The starting design is a 90-residue helical minibinder, modelled against a nucleoside diphosphate kinase regulator from Betaproteobacteria.

The target sequence, possibly a single domain: MRSDYIIMGDADFIRLMALNPEPQLRAELEGAVVMATSAVPAGVVTLNSRVRYIDDATGVSREIVIVYPTEADAAAGKVSVLAPVGSALIGLSVGEQIDWTFPDGRRIRLRVEDVLTDA

The starting binder: SKYGRPIPRESLIFVTKFVLEELINKEFSKAQIKDQIDIVEVIRDYVKGKDKDLERISNEILDLLKKAYDNGEPLDIKRLKKLLKEAEGL

The two are predicted to dock like this:
């Protein structure tokens, strides 16, 4: 399961607020535990982190890099933080799961499997 | 409302320094310069009328960024380094 709040570095928090995010993401940010970027634990999904996640409905594992919208590049596996999967995963820790609802009412259930270090 | 929670001064200082370090060390596309403008405007709005040092520093960063964005002028690295030193002293 997941904790009642997401974890976020102060730099990412300010960057995401600058995007004027949609209400669901904004609500997650408003409730976040915000700390110095250097204090963010390993295994927390951050901007520019590589994340492996599982879609619980299909059991399919996928790997993406969550990026600022102007850096999105589907061919390179770079998914905007404003896209549904990016918004659902940002600030979660390894082992946490979230239900995310699309505007059409469809829901996805995602579990963070790993957060991979950039090399 | 624009912002749903107060942000601590130490966090605003940290992000200001982080933006300055990124501007000094990386090349930015025009779209990425706009992203930095939007970020620094959030900082400036939080400190406007409340923190004269951060307000001045954020306004100077915005001046540099807007010249680069509007006019294609290169970022003044020496001025950015001076601003970083000033922010480090806060």
């Amino acid at each position: 399961m997941r904790s009642d709040y997401i974890i976020m570095g102060d730099a990412d928090f300010i960057r995401l607020m600058a995007l004027n995010p949609e209400p669901q993401l904004r609500a997650e940010l408003e409730g976040a535990v915000v700390m110095a970027t250097s204090a963010v634990p390993a295994g927390v999904v951050t901007l520019n982190s590589r994340v492996r996640y599982i879609d619980d409905a299909t059991g399919v594992s996928r790997e993406i890099v969550i990026v600022y919208p102007t850096e999105a590049d589907a061919a390179a596996g770079k998914v905007s933080v404003l896209a549904p999967v990016g918004s659902a995963l940002i600030g979660l820790s390894v082992g946490e799961q979230i239900d995310w609802t699309f505007p059409d009412g469809r829901r996805i259930r995602l579990r963070v499997e790993d957060v991979l270090t950039d090399a | 409302s624009k912002y749903g929670r107060p942000i601590p001064r130490e966090s605003l200082i940290f992000v200001t320094k982080f933006v300055l370090e990124e501007l000094i060390n990386k090349e930015f596309s025009k779209a990425q310069i706009k992203d930095q403008i939007d970020i620094v405007e959030v900082i400036r709005d939080y400190v406007k009328g409340k923190d004269k040092d951060l307000e001045r520093i954020s306004n100077e960063i915005l001046d540099l960024l807007k010249k680069a964005y509007d006019n294609g002028e290169p970022l003044d690295i020496k001025r950015l380094k001076k601003l970083l030193k000033e922010a480090e002293g806060l």

Nothing here was assayed; all structures and binding effects are computed predictions.

Arg5 and Ile7, in the binder's opening loop, rest against target Phe13. On helix 1, Ser11 meets target Asp10 and Val15 covers target Ala11 and Ile14. Helix 2 sets Asp35 against target Tyr68 and Thr70, Ile39 against target Arg15, and Val42 against target Ile14 and Ala18.

Each variant is built from and compared with the working design, the best so far. Residues belong to the binder unless marked as the target's.

## Variant 1: p.Phe14Arg

Phe14, on helix 1, has no consistent target contact. For the p.Phe14Arg variant, predicted affinity declines. No reliable binding pose emerges, so contacts cannot explain why.

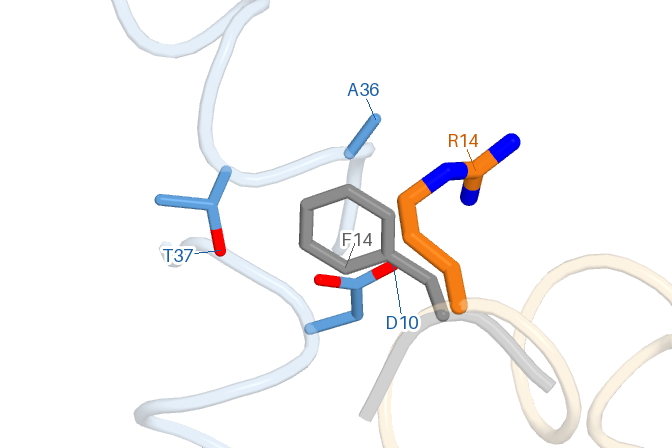
p.Phe14Arg overlaid on the earlier pose, with the old side chain gray, the new one orange, and target Asp10, Ala36 and Thr37 blue. These views use one predicted model apiece and draw its polar contacts as dashes; only those that persist from model to model count as bonds in the text.

## Variant 2: p.Phe18Glu

Phe18, a turn further along, only grazes target Arg15. p.Phe18Glu makes predicted binding stronger and joins the working design. The glutamate forms a salt bridge with that arginine, probably suiting its positive charge better than a loosely placed ring did.

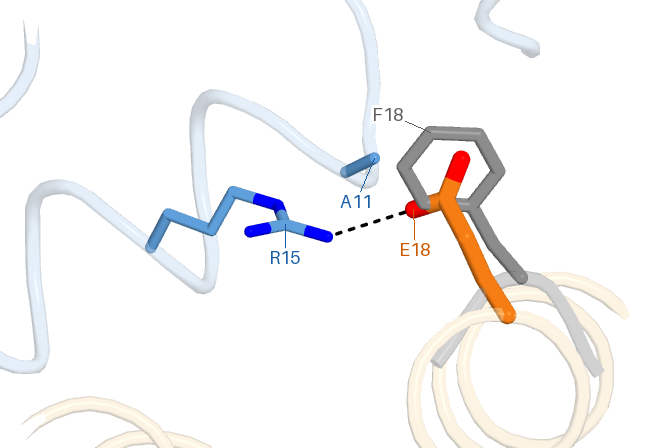
p.Phe18Glu beside target Ala11 and Arg15.

## Variant 3: p.Glu22Leu/p.Ile43Met

Glu22 on helix 1 also pairs with target Arg15, while Ile43 on helix 2 brushes target Ile14. In the model, p.Glu22Leu/p.Ile43Met performs worse than the working design. Leu22 loses the salt bridge, and Met43 settles against target Ile14. That closer packing brings no net benefit, though either replacement could be responsible.

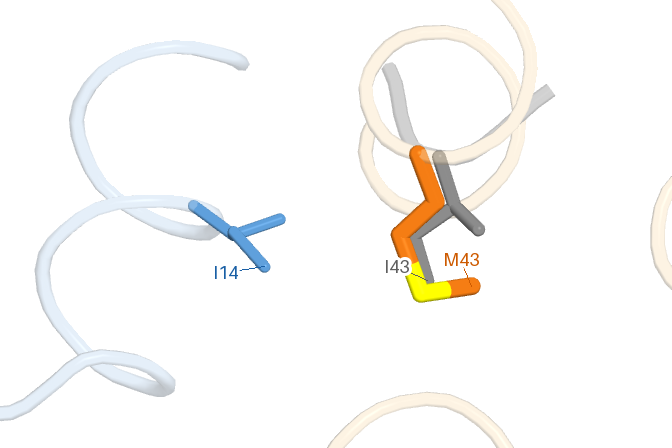
p.Ile43Met beside target Ile14.

## Variant 4: p.Ile39Lys

Ile39 lies against target Arg15. For p.Ile39Lys, predicted affinity falls sharply, and no dependable pose remains. Lysine likely trades a nonpolar contact for repulsion between positive charges.

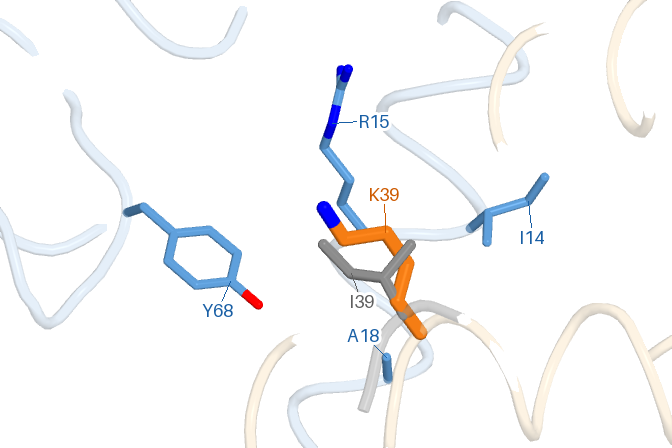
p.Ile39Lys among target Ile14, Arg15, Ala18 and Tyr68.

## Variant 5: p.Arg5Lys/p.Asp35Lys

Arg5 touches target Phe13 and Val34 and hydrogen-bonds to the backbone of target Ala32. Asp35 leans on target Tyr68 and hydrogen-bonds to target Thr70. p.Arg5Lys/p.Asp35Lys makes modelled binding much weaker. The pose is uncertain, but both hydrogen bonds may suffer: lysine is shorter than arginine and, unlike aspartate, has no side-chain acceptor.

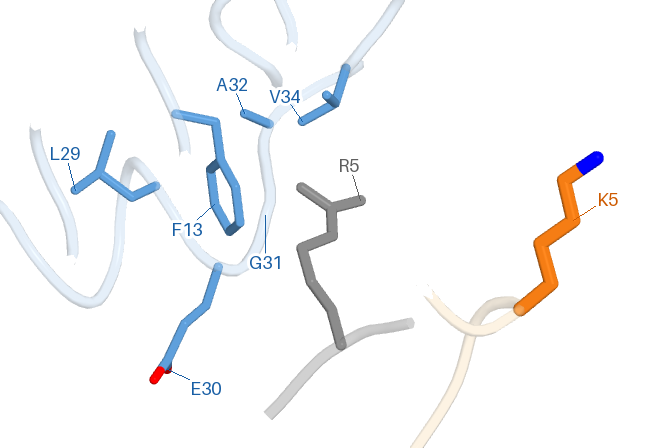
p.Arg5Lys overlaid on the earlier pose, near target Phe13, Ala32 and Val34.

## Variant 6: p.Glu22Lys

This replacement reverses the charge of Glu22, a salt-bridge partner of target Arg15. The variant is predicted to perform about on par with the working design and is not kept. Lys22 sits near the like-charged arginine, suggesting that this bridge contributes little.

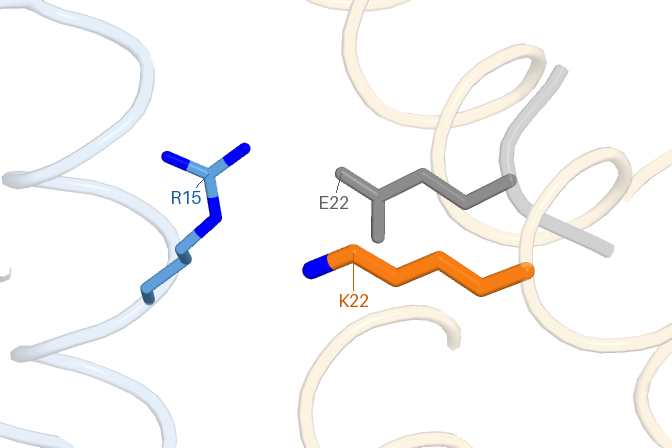
p.Glu22Lys beside target Arg15.

## Variant 7: p.Arg5Val/p.Phe14Arg

Arg5 contacts target Phe13, Ala32 and Val34, and Phe14 now rests on target Ala11. For p.Arg5Val/p.Phe14Arg, predicted affinity improves greatly, and both replacements carry forward.

Val5 gives up the backbone hydrogen bond and nestles against target Phe13, Glu30 and Val34. Arg14 forms a salt bridge with target Asp10, and Asp38 gains contact with target Ala18. Compact packing and charge pairing plausibly cooperate. Since p.Phe14Arg alone hurt the starting design, any benefit from it seems to depend on context.

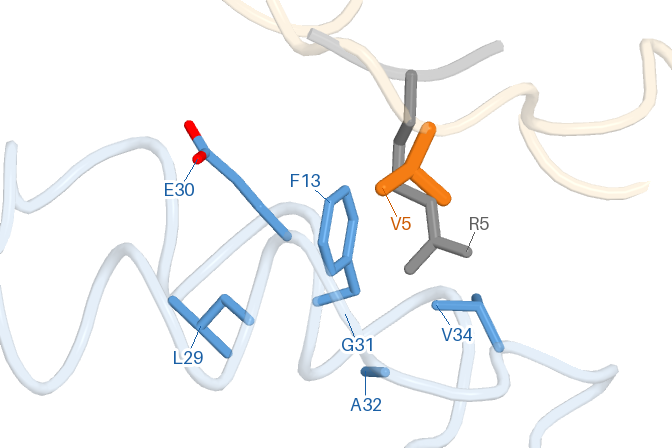
p.Arg5Val near target Phe13, Glu30, Ala32 and Val34.

## Variant 8: p.Asp35Ser/p.Asp38Ile

On helix 2, Asp35 engages target Tyr68 and Thr70, and Asp38 meets target Ala18. p.Asp35Ser/p.Asp38Ile makes computed binding far weaker. Ile38 still reaches the alanine, but Ser35 only skims its partners, making the lost hydrogen bond a likely cause. In the loop, Ile7 gains target Ile14 while Val5 loses target Val34.

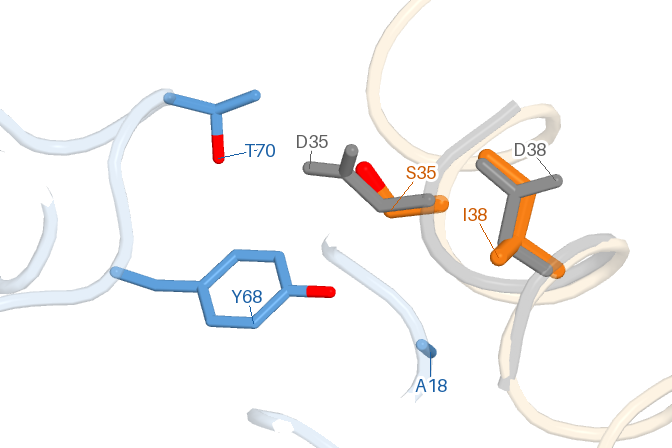
p.Asp35Ser/p.Asp38Ile with target Ala18, Tyr68 and Thr70.

## Variant 9: p.Leu12Met/p.Ala31Leu

Leu12 on helix 1 lightly touches target Ile14, as Ala31 on helix 2 does target Thr70. In the model, p.Leu12Met/p.Ala31Leu performs far worse than the working design. Met12 packs against target Ile14, but Leu31 finds no stable partner and Asp35 loses its hydrogen bond. Extra bulk at position 31 may disturb the aspartate one turn away.

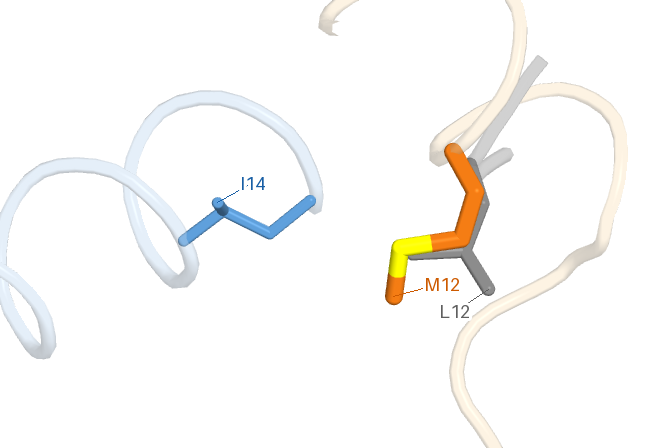
p.Leu12Met beside target Ile14.

## Variant 10: p.Val15Thr/p.Asn71Lys

Val15 covers target Ala11 and Ile14; Asn71 on helix 3 has no lasting target contact. For p.Val15Thr/p.Asn71Lys, predicted affinity holds roughly steady, and neither is retained. Thr15 keeps only target Ile14, and Lys71 stays off the interface. Threonine's valine-like shape probably preserves enough packing.

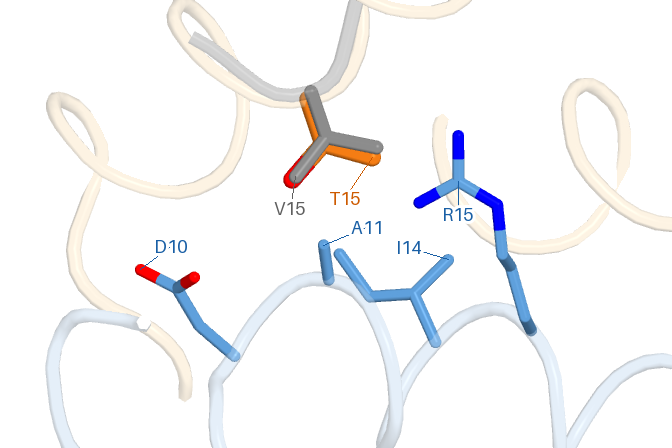
p.Val15Thr among target Asp10, Ala11, Ile14 and Arg15.

## Variant 11: p.Asp38Val

Asp38 rests on target Ala18. p.Asp38Val makes predicted binding weaker. Valine keeps that contact, while the distant Val5 loses target Val34. The binder may shift a little, but the local contacts offer no explanation.

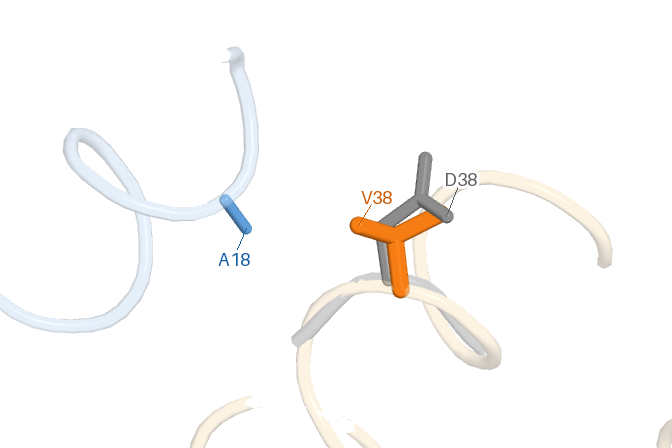
p.Asp38Val beside target Ala18.

## Variant 12: p.Asp35Leu/p.Asp38Val

Here both aspartates, facing target Tyr68, Thr70 and Ala18, become nonpolar. The variant is predicted to perform far worse than the working design. Leu35 merely grazes target Leu19, Val38 keeps target Ala18, and Ile7 gains target Ile14. The drop exceeds that of p.Asp38Val alone, pointing to the value of Asp35 and its hydrogen bond.

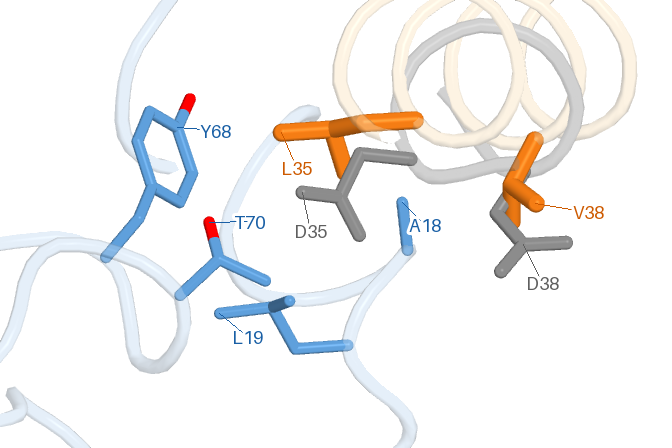
p.Asp35Leu/p.Asp38Val with target Ala18, Leu19, Tyr68 and Thr70.

## Variant 13: p.Val19Tyr/p.Ala31Leu

Val19 on helix 1 has no regular target partner, and Ala31 brushes target Thr70. For p.Val19Tyr/p.Ala31Leu, computed affinity drops steeply. Neither new side chain engages the target consistently. Val42 gains target Met17, but Asp38 loses target Ala18 and Asp35 loses its hydrogen bond. Both Leu31 variants break that bond, which implicates the leucine without isolating it.

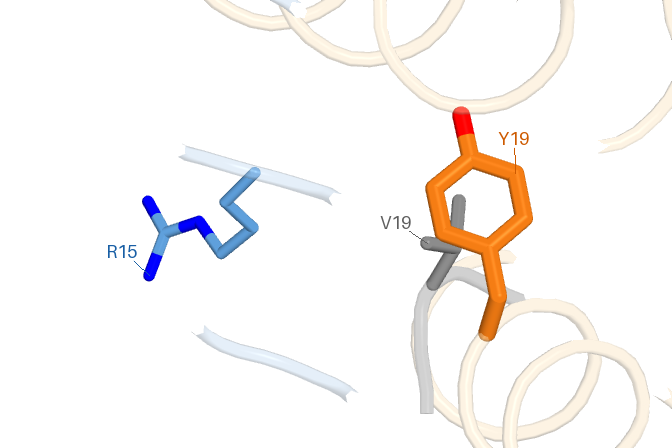
p.Val19Tyr near target Arg15.

## Variant 14: p.Ile7Leu/p.Leu80Phe

Ile7 now lies against target Phe13 and Val34, while Leu80 on helix 4 is off the interface. p.Ile7Leu/p.Leu80Phe makes predicted binding stronger, and both are kept. Leu7 contacts target Ile14 and Val34, and Tyr3 picks up target Phe13. A better-seated loop is a plausible reason, although Phe80, still without a steady target contact, could help indirectly.

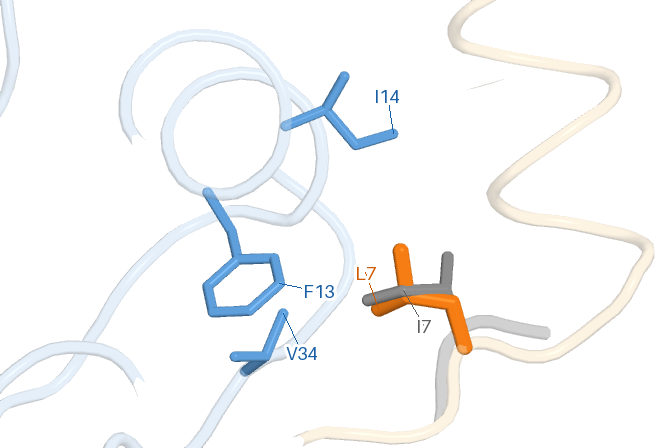
p.Ile7Leu among target Phe13, Ile14 and Val34.

## Variant 15: p.Lys2Gln/p.Val42Asn

The loop's Lys2 has no stable target partner, whereas Val42 covers target Ile14 and Ala18. In the model, p.Lys2Gln/p.Val42Asn performs far worse than the working design. Gln2 skims target Met17 and Arg26, and Asn42 barely reaches target Ala18. Val5 loses target Glu30 and Val34, and Val15 loses target Asp10. A polar amide at position 42 probably suits its nonpolar patch poorly.

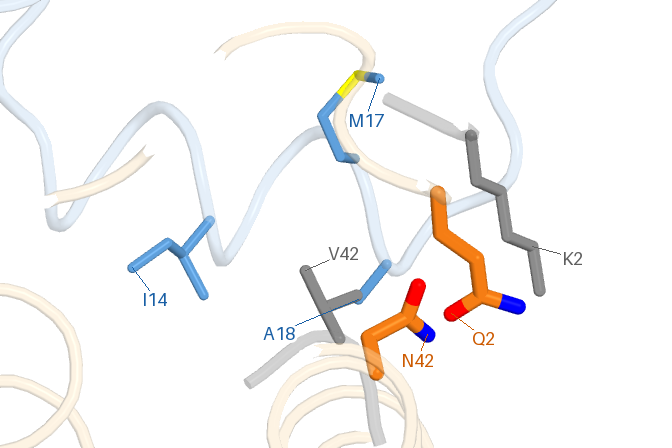
p.Lys2Gln/p.Val42Asn with target Ile14, Met17 and Ala18.

## Variant 16: p.Val15Thr

Val15 now touches target Asp10, Ala11 and Ile14. For p.Val15Thr alone, predicted affinity is about unchanged, and valine stays. Threonine keeps the latter two contacts, again suggesting that a similar shape suffices.

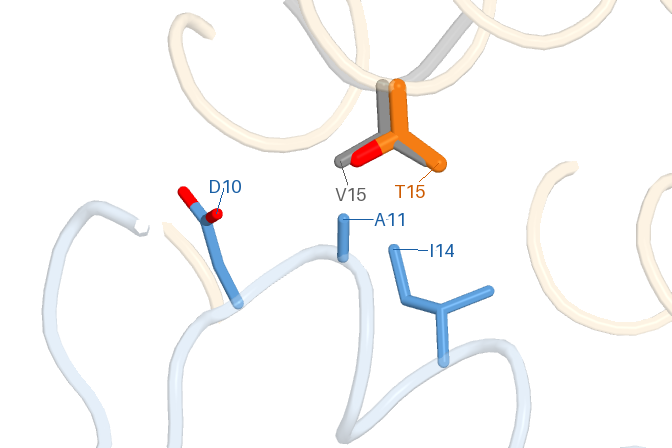
p.Val15Thr beside target Asp10, Ala11 and Ile14.

## Variant 17: p.Leu12Lys/p.Tyr46Trp

Leu12 grazes target Ile14, and Tyr46 on helix 2 grazes target Phe13. p.Leu12Lys/p.Tyr46Trp makes modelled binding much weaker. Lys12 disengages and Trp46 presses on both target residues, while Val5 loses target Phe13, Glu30 and Val34. The larger ring may crowd out the loop, or the new charge may disrupt nearby packing.

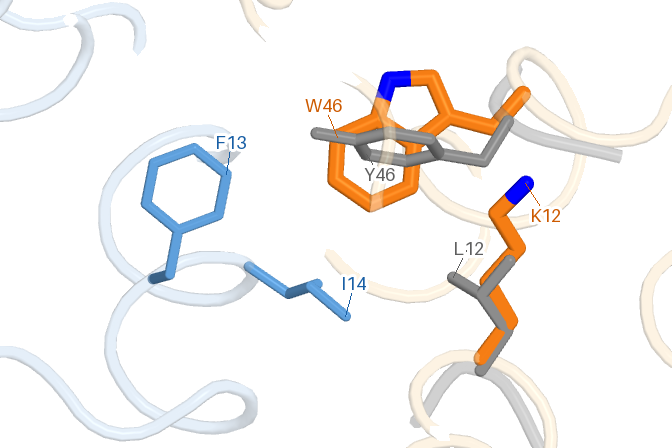
p.Leu12Lys/p.Tyr46Trp with target Phe13 and Ile14.

## The resulting design

Variant 14 is the best overall, predicted to bind far better than the start and with a confidently modelled interface. It carries p.Arg5Val/p.Ile7Leu/p.Phe14Arg/p.Phe18Glu/p.Leu80Phe.

Its sequence: SKYGVPLPRESLIRVTKEVLEELINKEFSKAQIKDQIDIVEVIRDYVKGKDKDLERISNEILDLLKKAYDNGEPLDIKRFKKLLKEAEGL

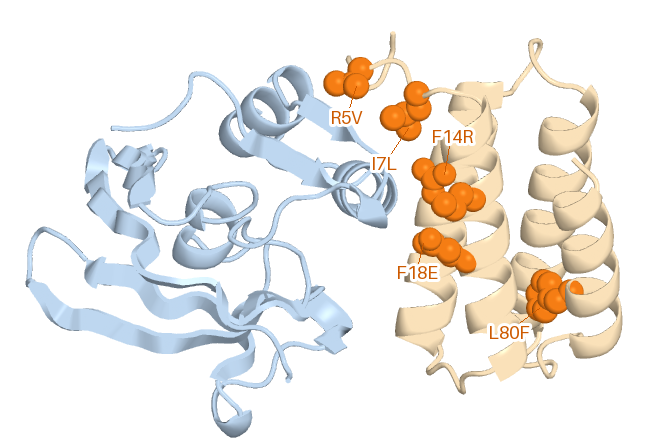
The final complex, with the target pale blue, the binder pale orange and side chains that differ from the start as orange spheres.

## What this target wants

The predictions favor nonpolar coverage of target Phe13, Ile14, Ala18 and Val34. Tyr3, Val5 and Leu7 supply it from the loop, and Val15, Ile39, Val42 and Ile43 from the helices. Position 15 accepts either valine or threonine.

Around that patch, they favor matched polar groups. Asp35 hydrogen-bonds to target Thr70, and every variant that loses this bond fares far worse. Ser11 and Arg14 engage target Asp10, with the arginine favored only in designs that also carry Val5. Glutamate at position 18 helps, although in the final model the salt bridge to target Arg15 comes from Glu22, a position that tolerates lysine.

The predictions argue against lysine at 39, valine at 38 and replacing Asp35. Less certainly, because these came in pairs, they disfavor bulk at 31 or 46, lysine at 12 and a polar side chain at 42. Larger side chains that add a contact tend not to pay off when the loop's packing or the Asp35 hydrogen bond is lost along the way.